# Shaping a nanobody against D-aminoacyl-tRNA deacylase

The target, D-aminoacyl-tRNA deacylase: MTEKGSGPVARTVLQQCLQARLQVKPAEENSEAQFVQIDRGMVIYICFFKGATDDILPKMVSTLLNLRLCESDSGKMVSVLELPGSLLIVPQATLGGKAKGRAMQYHNNISKEDGLRLYRRLCFSV

The starting nanobody: DVQLVESGGGVVQPGGSLRLSCVASGYTYPPLAMGWYRQAPGKEREKVAHIVIDGSTNYADSAKGRFTISRDESKNTVYLQMNSLRPEDTAAYYCRAFGVGATGGYWGQGTLVTVSS

Predicted complex (target, then binder):
């Protein structure tokens, strides 16, 4: 039995897109920059907070995939699965920022190691 | 590489049944969702059913009560049991592994279902 925490364990920003491109590896001396790109769908920026575990992922995914946030060609609002569309999930630590004076604080963010692990569980790797 | 291989399509009479299978391979983690879509000649591809990583399912109105999507996680396989088939179910059926990253999802090559007398 798990008691509820006092705040959220993740923050997301969802953006409908006709096309989205993310650089995942910069250009290097012996290789070109690597990008991932999707056509029509959604970009989901995500930041995990302390307390987030694998347990939140199944329901979070179900919610994100079923929300009717996409505008179809007919103008009807449908889910990304019903478009059908693609997803691009982007880790975005700055979503965890909290202004204090003129500075941003990120102390509620999950560790880099745990955040990467949770992000990889969301990713469909090739 | 990620691959999706559909099977189970064929010709069946109205009222009949078919079971479609889709075997997914080439990735480290299970897809966020798996789904079946169909496209009849001259029409747009439409979702028939999906199953999400949390096990929840969703069906198009045309499929409710007749089709059942299920998943065998140990084999990375998703099934579509289609009962009480009708001529309007005639289409190419495509499996989709809904993921993130480069493509946001992967499609199979399709399996043809024909419902006719």
């Amino acid at each position: 039995m798990t008691e509820k925490g006092s705040g959220p364990v993740a923050r997301t920003v969802l953006q409908q897109c006709l096309q989205a491109r993310l650089q995942v590896k910069p250009a290097e001396e012996n290789s070109e920059a690597q990008f991932v790109q999707i056509d029509r769908g959604m970009v989901i920026y995500i930041c995990f907070f302390k307390g987030a575990t694998d347990d939140i992922l199944p329901k979070m995914v179900s919610t994100l995939l079923n929300l009717r946030l996409c505008e179809s060609d007919s103008g009807k609002m449908v889910s990304v699965l019903e478009l059908p569309g693609s997803l691009l999930i982007v880790p975005q630590a700055t979503l965890g920022g909290k202004a204090k004076g003129r500075a941003m604080q990120y102390h509620n963010n999950i560790s880099k190691e745990d955040g990467l692990r949770l992000y990889r569980r969301l990713c469909f790797s090739v | 590489d990620v691959q999706l291989v559909e099977s189970g399509g064929g010709v069946v009479q109205p009222g009949g049944s078919l079971r479609l299978s889709c075997v997914a391979s080439g990735y480290t983690y299970p897809p966020l969702a798996m789904g079946w879509y169909r496209q009849a000649p001259g029409k747009e591809r439409e979702k028939v059913a999906h199953i999400v990583i949390d096990g929840s399912t969703n069906y198009a109105d045309s499929a409710k009560g007749r089709f059942t999507i299920s998943r065998d996680e140990s084999k990375n396989t998703v099934y579509l049991q289609m009962n009480s088939l009708r001529p309007e179910d005639t289409a190419a059926y495509y499996c989709r592994a809904f993921g993130v990253g480069a493509t946001g999802g992967y499609w199979g090559q399709g399996t043809l279902v024909t419902v006719s007398s």

The site spans a target helix carrying Pro58, Val61 and Ser62, a patch around Leu81 and Pro84, a strand from Ser86 to Ile89, and the C-terminal stretch around Phe124. Of the nanobody's binding loops, CDR1 lies by that stretch, CDR2 against the helix and CDR3 along the strand, while the framework covers the patch. Numbering runs sequentially along each chain, with no antibody scheme applied.

Every structure and every verdict on binding here is computed, and none is measured. Each variant makes substitutions in the incumbent, the best nanobody so far, and is compared with it.

## The helix face and the CDR1 edge

What does I53V do to a CDR2 isoleucine that rests on the target's Pro58 and Val61? Predicted affinity is about the same, and the starting design remains the incumbent. Valine reaches both residues, so isoleucine's extra carbon appears dispensable.

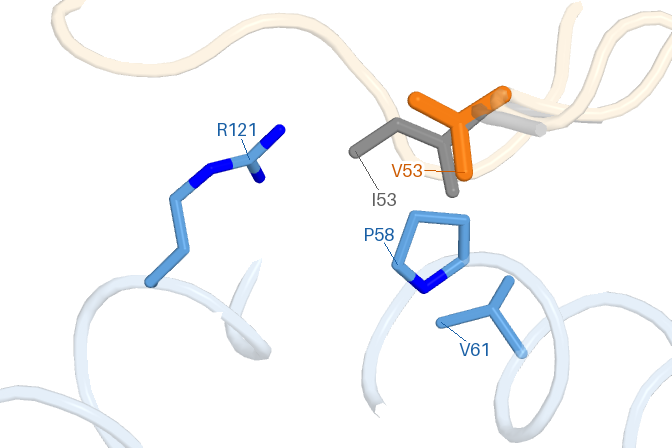
I53V beside target Pro58, Val61 and Arg121, with the old side chain gray, the new one orange and target residues blue. These views use one predicted model apiece and draw its polar contacts as dashes; the description keeps to bonds found in a majority of the models.

How do Y29L and N58W fare, when the binder's Tyr29 leans on target Arg121 and its Asn58 only grazes target Glu82? The pair comes out behind in the prediction and is dropped. The variant cannot be placed reliably on the target, so no contacts are available to explain the loss.

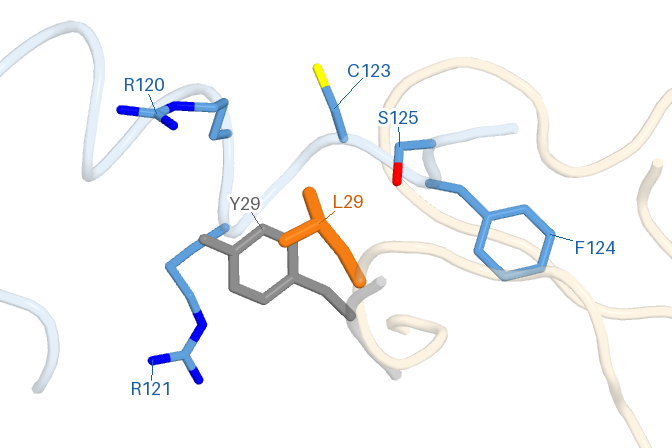
Y29L near target Arg120, Arg121 and Phe124, with the variant laid onto the earlier design's pose.

## CDR3 on the strand, CDR2 on the helix

What follows from Y27V and A102N, replacing a CDR1 tyrosine that skims target Ser125 and a CDR3 alanine against target Val36? Computed binding holds level, and neither is kept. Val27 has no lasting contact, while Asn102 retains Val36, pairs its backbone with target Ile89 and hydrogen-bonds to target Tyr119. The new bonds may only repay the cost of taking polar groups out of water.

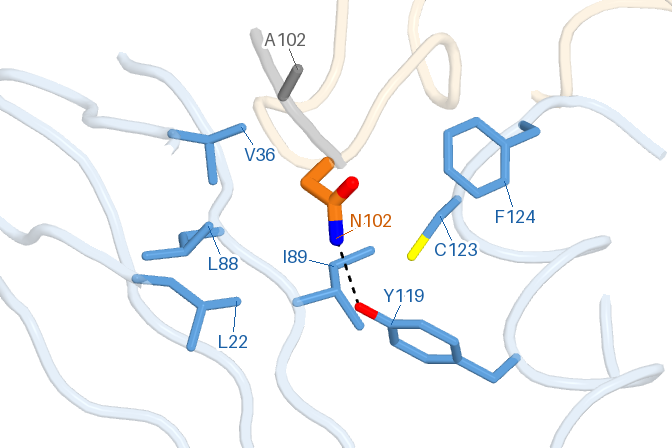
A102N among target Val36, Ile89 and Tyr119, with the old binder laid onto the new pose.

The binder's Phe98 nestles among target Leu65, Val80, Leu81, Ser86 and Leu87, while its Gly104 brushes target Ile38, Ser86 and Leu87. What happens with F98T and G104Y? The prediction is roughly a tie, and the incumbent stays. Thr98 keeps only Leu81, and Tyr104 hardly reaches Ser86. The contacts do not explain why so much packing can go without an evident cost.

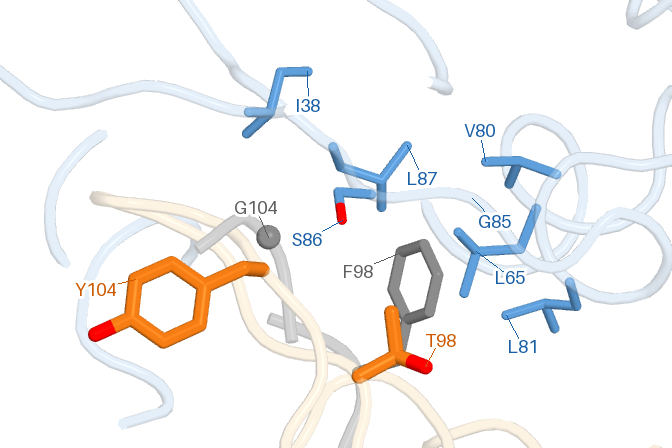
F98T and G104Y with target Leu65, Val80, Leu81, Ser86 and Leu87.

In CDR2, Asp54 sits against target Pro58 and hydrogen-bonds to target Ser62. What is the effect of D54F? Predicted affinity falls, so aspartate stays. There is no dependable model of the new contacts, but phenylalanine cannot accept the serine's hydrogen bond, and its ring may be too bulky here.

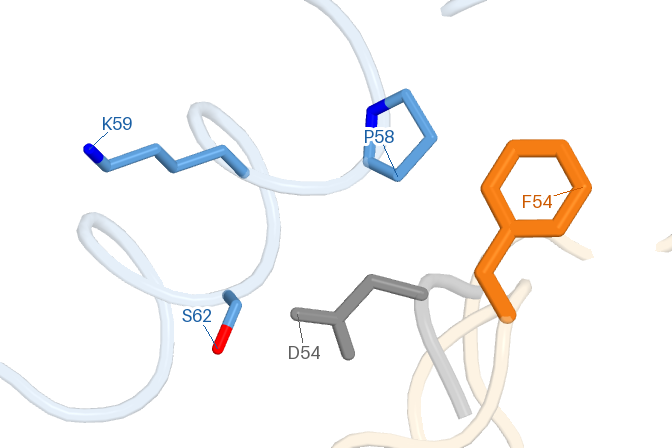
D54F beside target Pro58, Lys59 and Ser62.

What about T103S, at a CDR3 threonine whose backbone hydrogen-bonds to target Ser86? Computed binding goes up, and this variant becomes the incumbent. Ser103 makes only glancing contact with Ser86, so the contacts offer no clear reason. Removing threonine's branching methyl group may let the loop settle more comfortably.

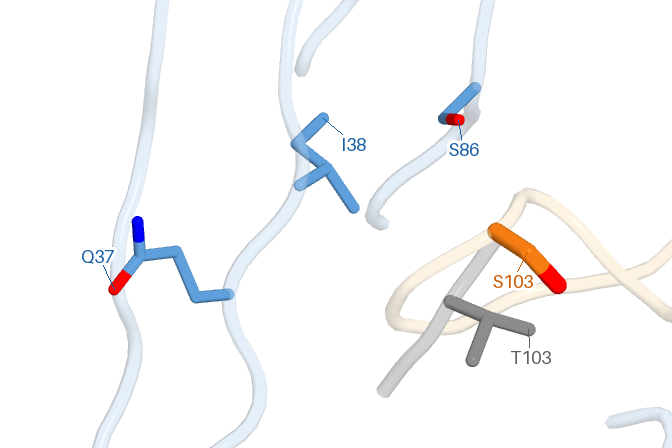
T103S near target Gln37, Ile38 and Ser86.

How does the design respond to D54N and G104T, which change the aspartate bonded to target Ser62 and a glycine just within reach of target Ser86? Predicted affinity falls sharply, and both are discarded. Asn54 still meets target Pro58 but loses the hydrogen bond, while Thr104 presses against Ser86. Taken with D54F, this suggests that the carboxylate, a strong hydrogen-bond acceptor, matters, although Thr104 could share the blame.

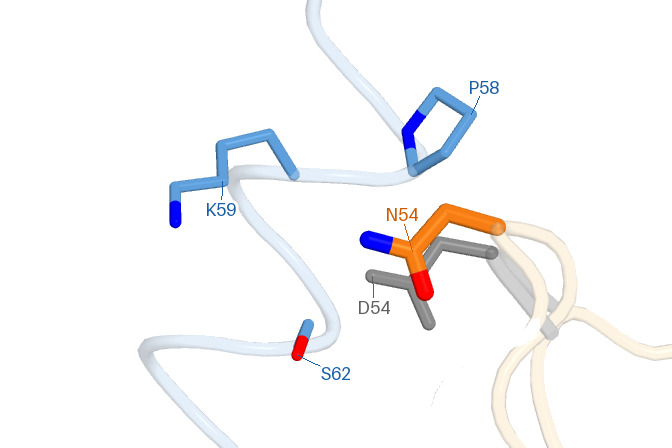
D54N beside target Pro58, Lys59 and Ser62.

The binder's Val52 touches target Val61 and Ser62, and its Gly101 pairs backbone to backbone with target Leu87. Where do V52L and G101H lead? Computed binding is essentially unchanged, and the pair is set aside. Leu52 trades Val61 for target Leu65. His101 keeps the pairing, lies against target Val36 and Leu88, and hydrogen-bonds to the target's Tyr119 and Ile89 backbone. Meanwhile the binder's His50 loses its bond to target Asn66, so gains and losses may cancel.

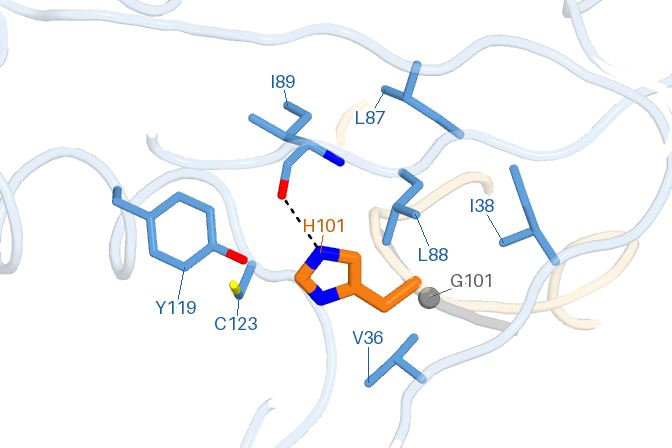
G101H among target Val36, Leu87, Leu88, Ile89 and Tyr119.

## Between the helix and the C-terminal stretch

What comes of I53Y and Y106H, with the isoleucine on target Pro58 and Val61 and the CDR3 tyrosine on target Phe124? The variant draws level in the prediction and is not adopted. His106 retains Phe124, and Tyr53 extends its reach to target Leu57 and Arg121. The binder's Phe98 slips off target Leu65 and Val80, so packing seems to be mainly redistributed.

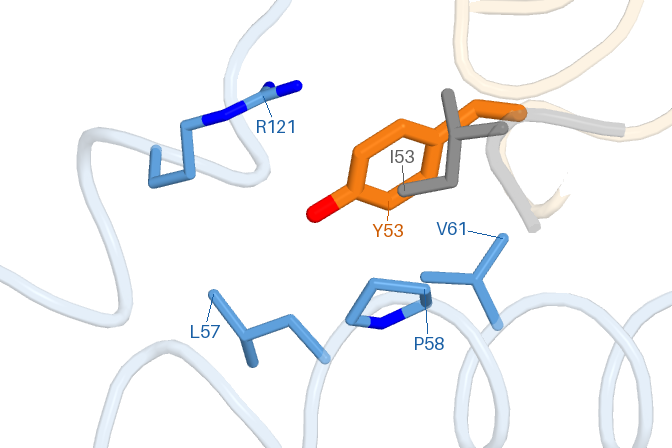
I53Y with target Leu57, Pro58, Val61 and Arg121.

Leu32 of CDR1 fits against the target's Val61 and Leu122. How does L32Y compare? It is computed to be strongly unfavorable, and leucine stays. Tyrosine adds target Leu57, Pro58 and Ser125, but the binder's Val2, Tyr29 and Val52 lose their respective contacts with target Phe124, Arg120 and Val61. The larger ring probably wedges neighboring surfaces apart.

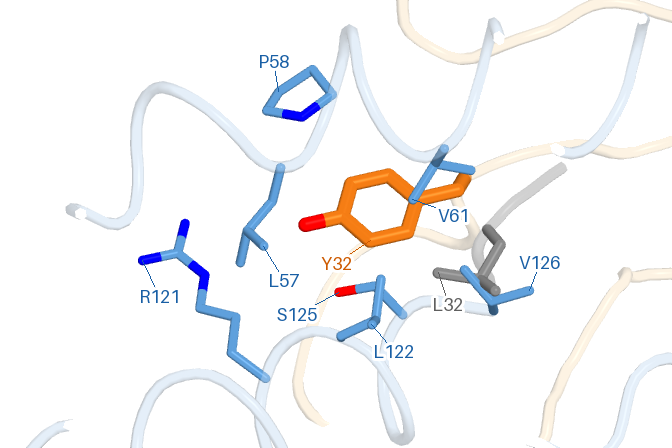
L32Y among target Leu57, Pro58, Val61, Leu122 and Ser125.

What if G101M puts a long side chain on the glycine paired with target Leu87? Predicted affinity scarcely moves, leaving the incumbent in place. Met101 lies against target Tyr119 and Cys123, but the backbone bond is gone, which may amount to an even trade.

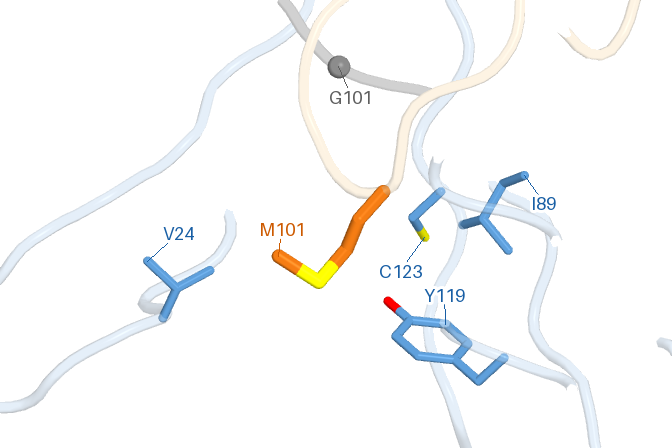
G101M near target Ile89, Tyr119 and Cys123, with the old binder laid onto the new pose.

## CDR1 and the length of CDR3

The binder's Pro30 only brushes target Phe124, and its Ala102 now hovers by target Ser86 and the run from Val36 to Asp39. What do P30R and A102V bring? Predicted affinity rises, and both join the incumbent. Arg30 rests on target Ser125 and hydrogen-bonds to it through its own backbone, while Val102's backbone bonds to Ser86. The binder's Ser103 also gains a bond to the Asp39 backbone. Better seating of the loops is a plausible cause, though neither substitution is tested alone.

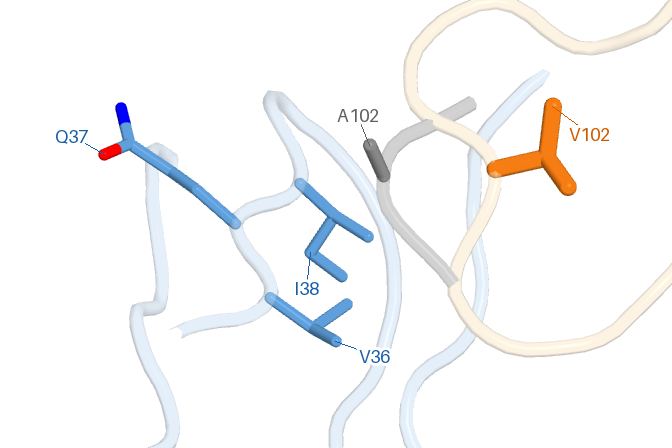
A102V beside target Val36, Gln37 and Ile38.

In CDR3, Arg96 hydrogen-bonds to the backbone of target Gly85, and Val100 contacts target Leu88, Ile89 and Cys123. How do R96Q and V100W turn out? Computed binding goes down, and neither is retained. Trp100 adds target Val36 and a bond to the Ile89 backbone, but Gln96 merely grazes target Pro84, and the binder's Arg30 leaves target Ser125. Either the lost bonds or tryptophan's bulk could be responsible.

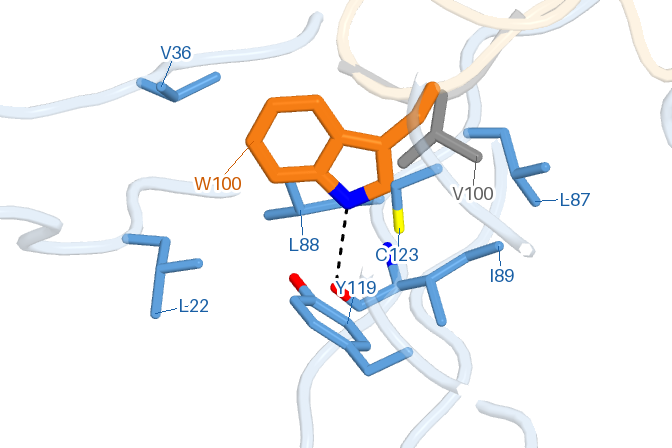
V100W among target Val36, Leu88, Ile89 and Cys123.

What happens when R30Q and I53F replace the arginine on target Ser125 and the isoleucine on target Pro58 and Val61? The combination is computed to be unfavorable, so the incumbent stands. Phe53 adds target Leu57, while Gln30 gives up Ser125 for a faint touch on target Phe124. An earlier variant tolerates tyrosine at position 53, which points tentatively to R30Q.

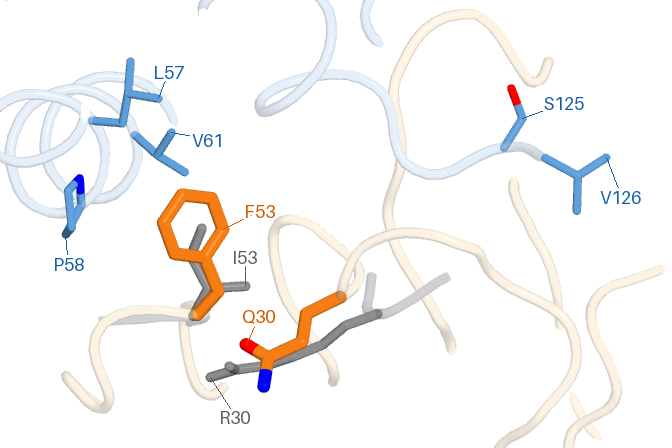
I53F and R30Q with target Leu57, Pro58, Val61 and Ser125.

And what of R30L with L32F, changing the same arginine along with the leucine against target Val61? This variant comes out far behind in the prediction and is dropped. Leu30 finds no stable partner, and Phe32 adds target Leu57 and Leu122. The nanobody shifts, pulling its Val52 and Ile53 off Val61. The resemblance to L32Y suggests crowding by the ring, though R30L may contribute.

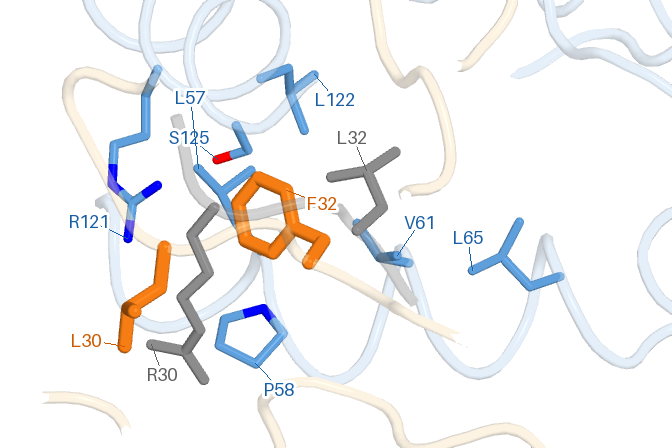
L32F and R30L near target Leu57, Val61, Leu122 and Ser125.

How do R96H and F98V affect the design, given the arginine's bond to target Gly85 and the phenylalanine's seat among target Leu65, Val80, Leu81 and Leu87? Computed binding stays about level, and the incumbent is unchanged. His96 has no consistent contact, and Val98 only skims the leucines. New contacts elsewhere, including a bond from the binder's Ser103 to the backbone of target Gln37, may compensate.

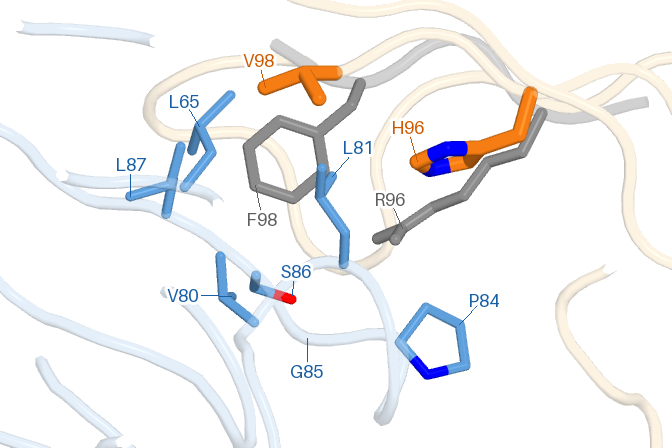
F98V and R96H with target Leu65, Leu81, Gly85 and Leu87.

The binder's Val100 lies against target Leu88, Ile89 and Cys123, and its Gly101 pairs with target Leu87. What is the result of V100A with G101H? The pair comes out ahead in the prediction and is carried forward. Ala100 keeps Ile89 and Cys123. His101 preserves the pairing, covers target Val36 and Leu88, and hydrogen-bonds to the Ile89 backbone. Since G101H brings no net gain alongside V52L, the smaller neighbor may give histidine room, but neither substitution can take sole credit.

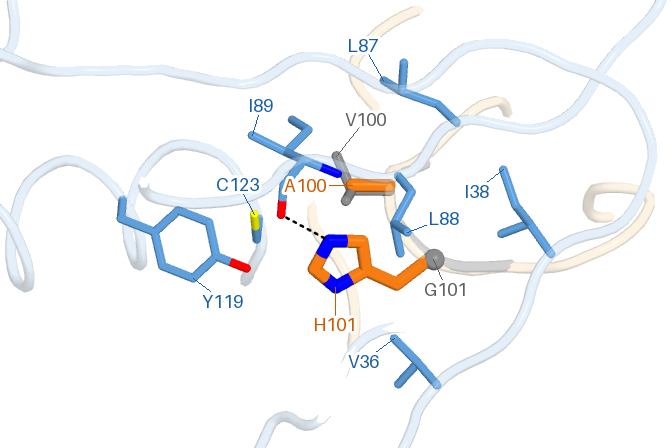
G101H and V100A among target Val36, Leu87, Leu88, Ile89 and Cys123.

## The whole interface

The best design carries P30R, V100A, G101H, A102V and T103S. It comes out far ahead of the start in the prediction, with moderate confidence in its modelled interface.

Its sequence: DVQLVESGGGVVQPGGSLRLSCVASGYTYRPLAMGWYRQAPGKEREKVAHIVIDGSTNYADSAKGRFTISRDESKNTVYLQMNSLRPEDTAAYYCRAFGAHVSGGYWGQGTLVTVSS

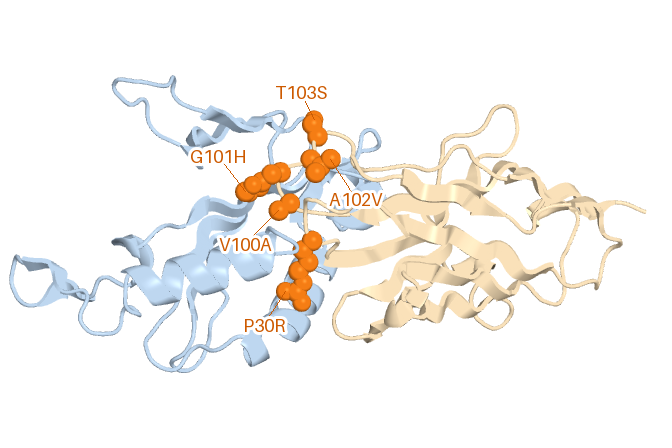
The final complex, with the target pale blue, the binder pale orange and side chains that differ from the start as orange spheres.

Along the target's strand, the predictions favor a CDR3 that makes backbone hydrogen bonds, with compact Ala100, Val102 and Ser103 around a His101 that supplies both packing and polar contact. The binder's Arg96 and Phe98 engage the target too, yet can be replaced together at little computed cost. Its framework residues Tyr37, Lys47 and Trp107 cover the Leu81 patch, with Lys47 forming a salt bridge to target Glu82, but none is varied.

Against the helix, the predictions favor aliphatic leucine at binder position 32 and aspartate at 54 to accept target Ser62's hydrogen bond, while 53 tolerates isoleucine or valine. Arginine is the best-supported choice at binder position 30, although it is never changed alone and its contact with target Ser125 does not persist. They disfavor aromatic rings at 32 and replacing Asp54, and they give little reason to add bulk that wins local contacts while displacing its neighbors.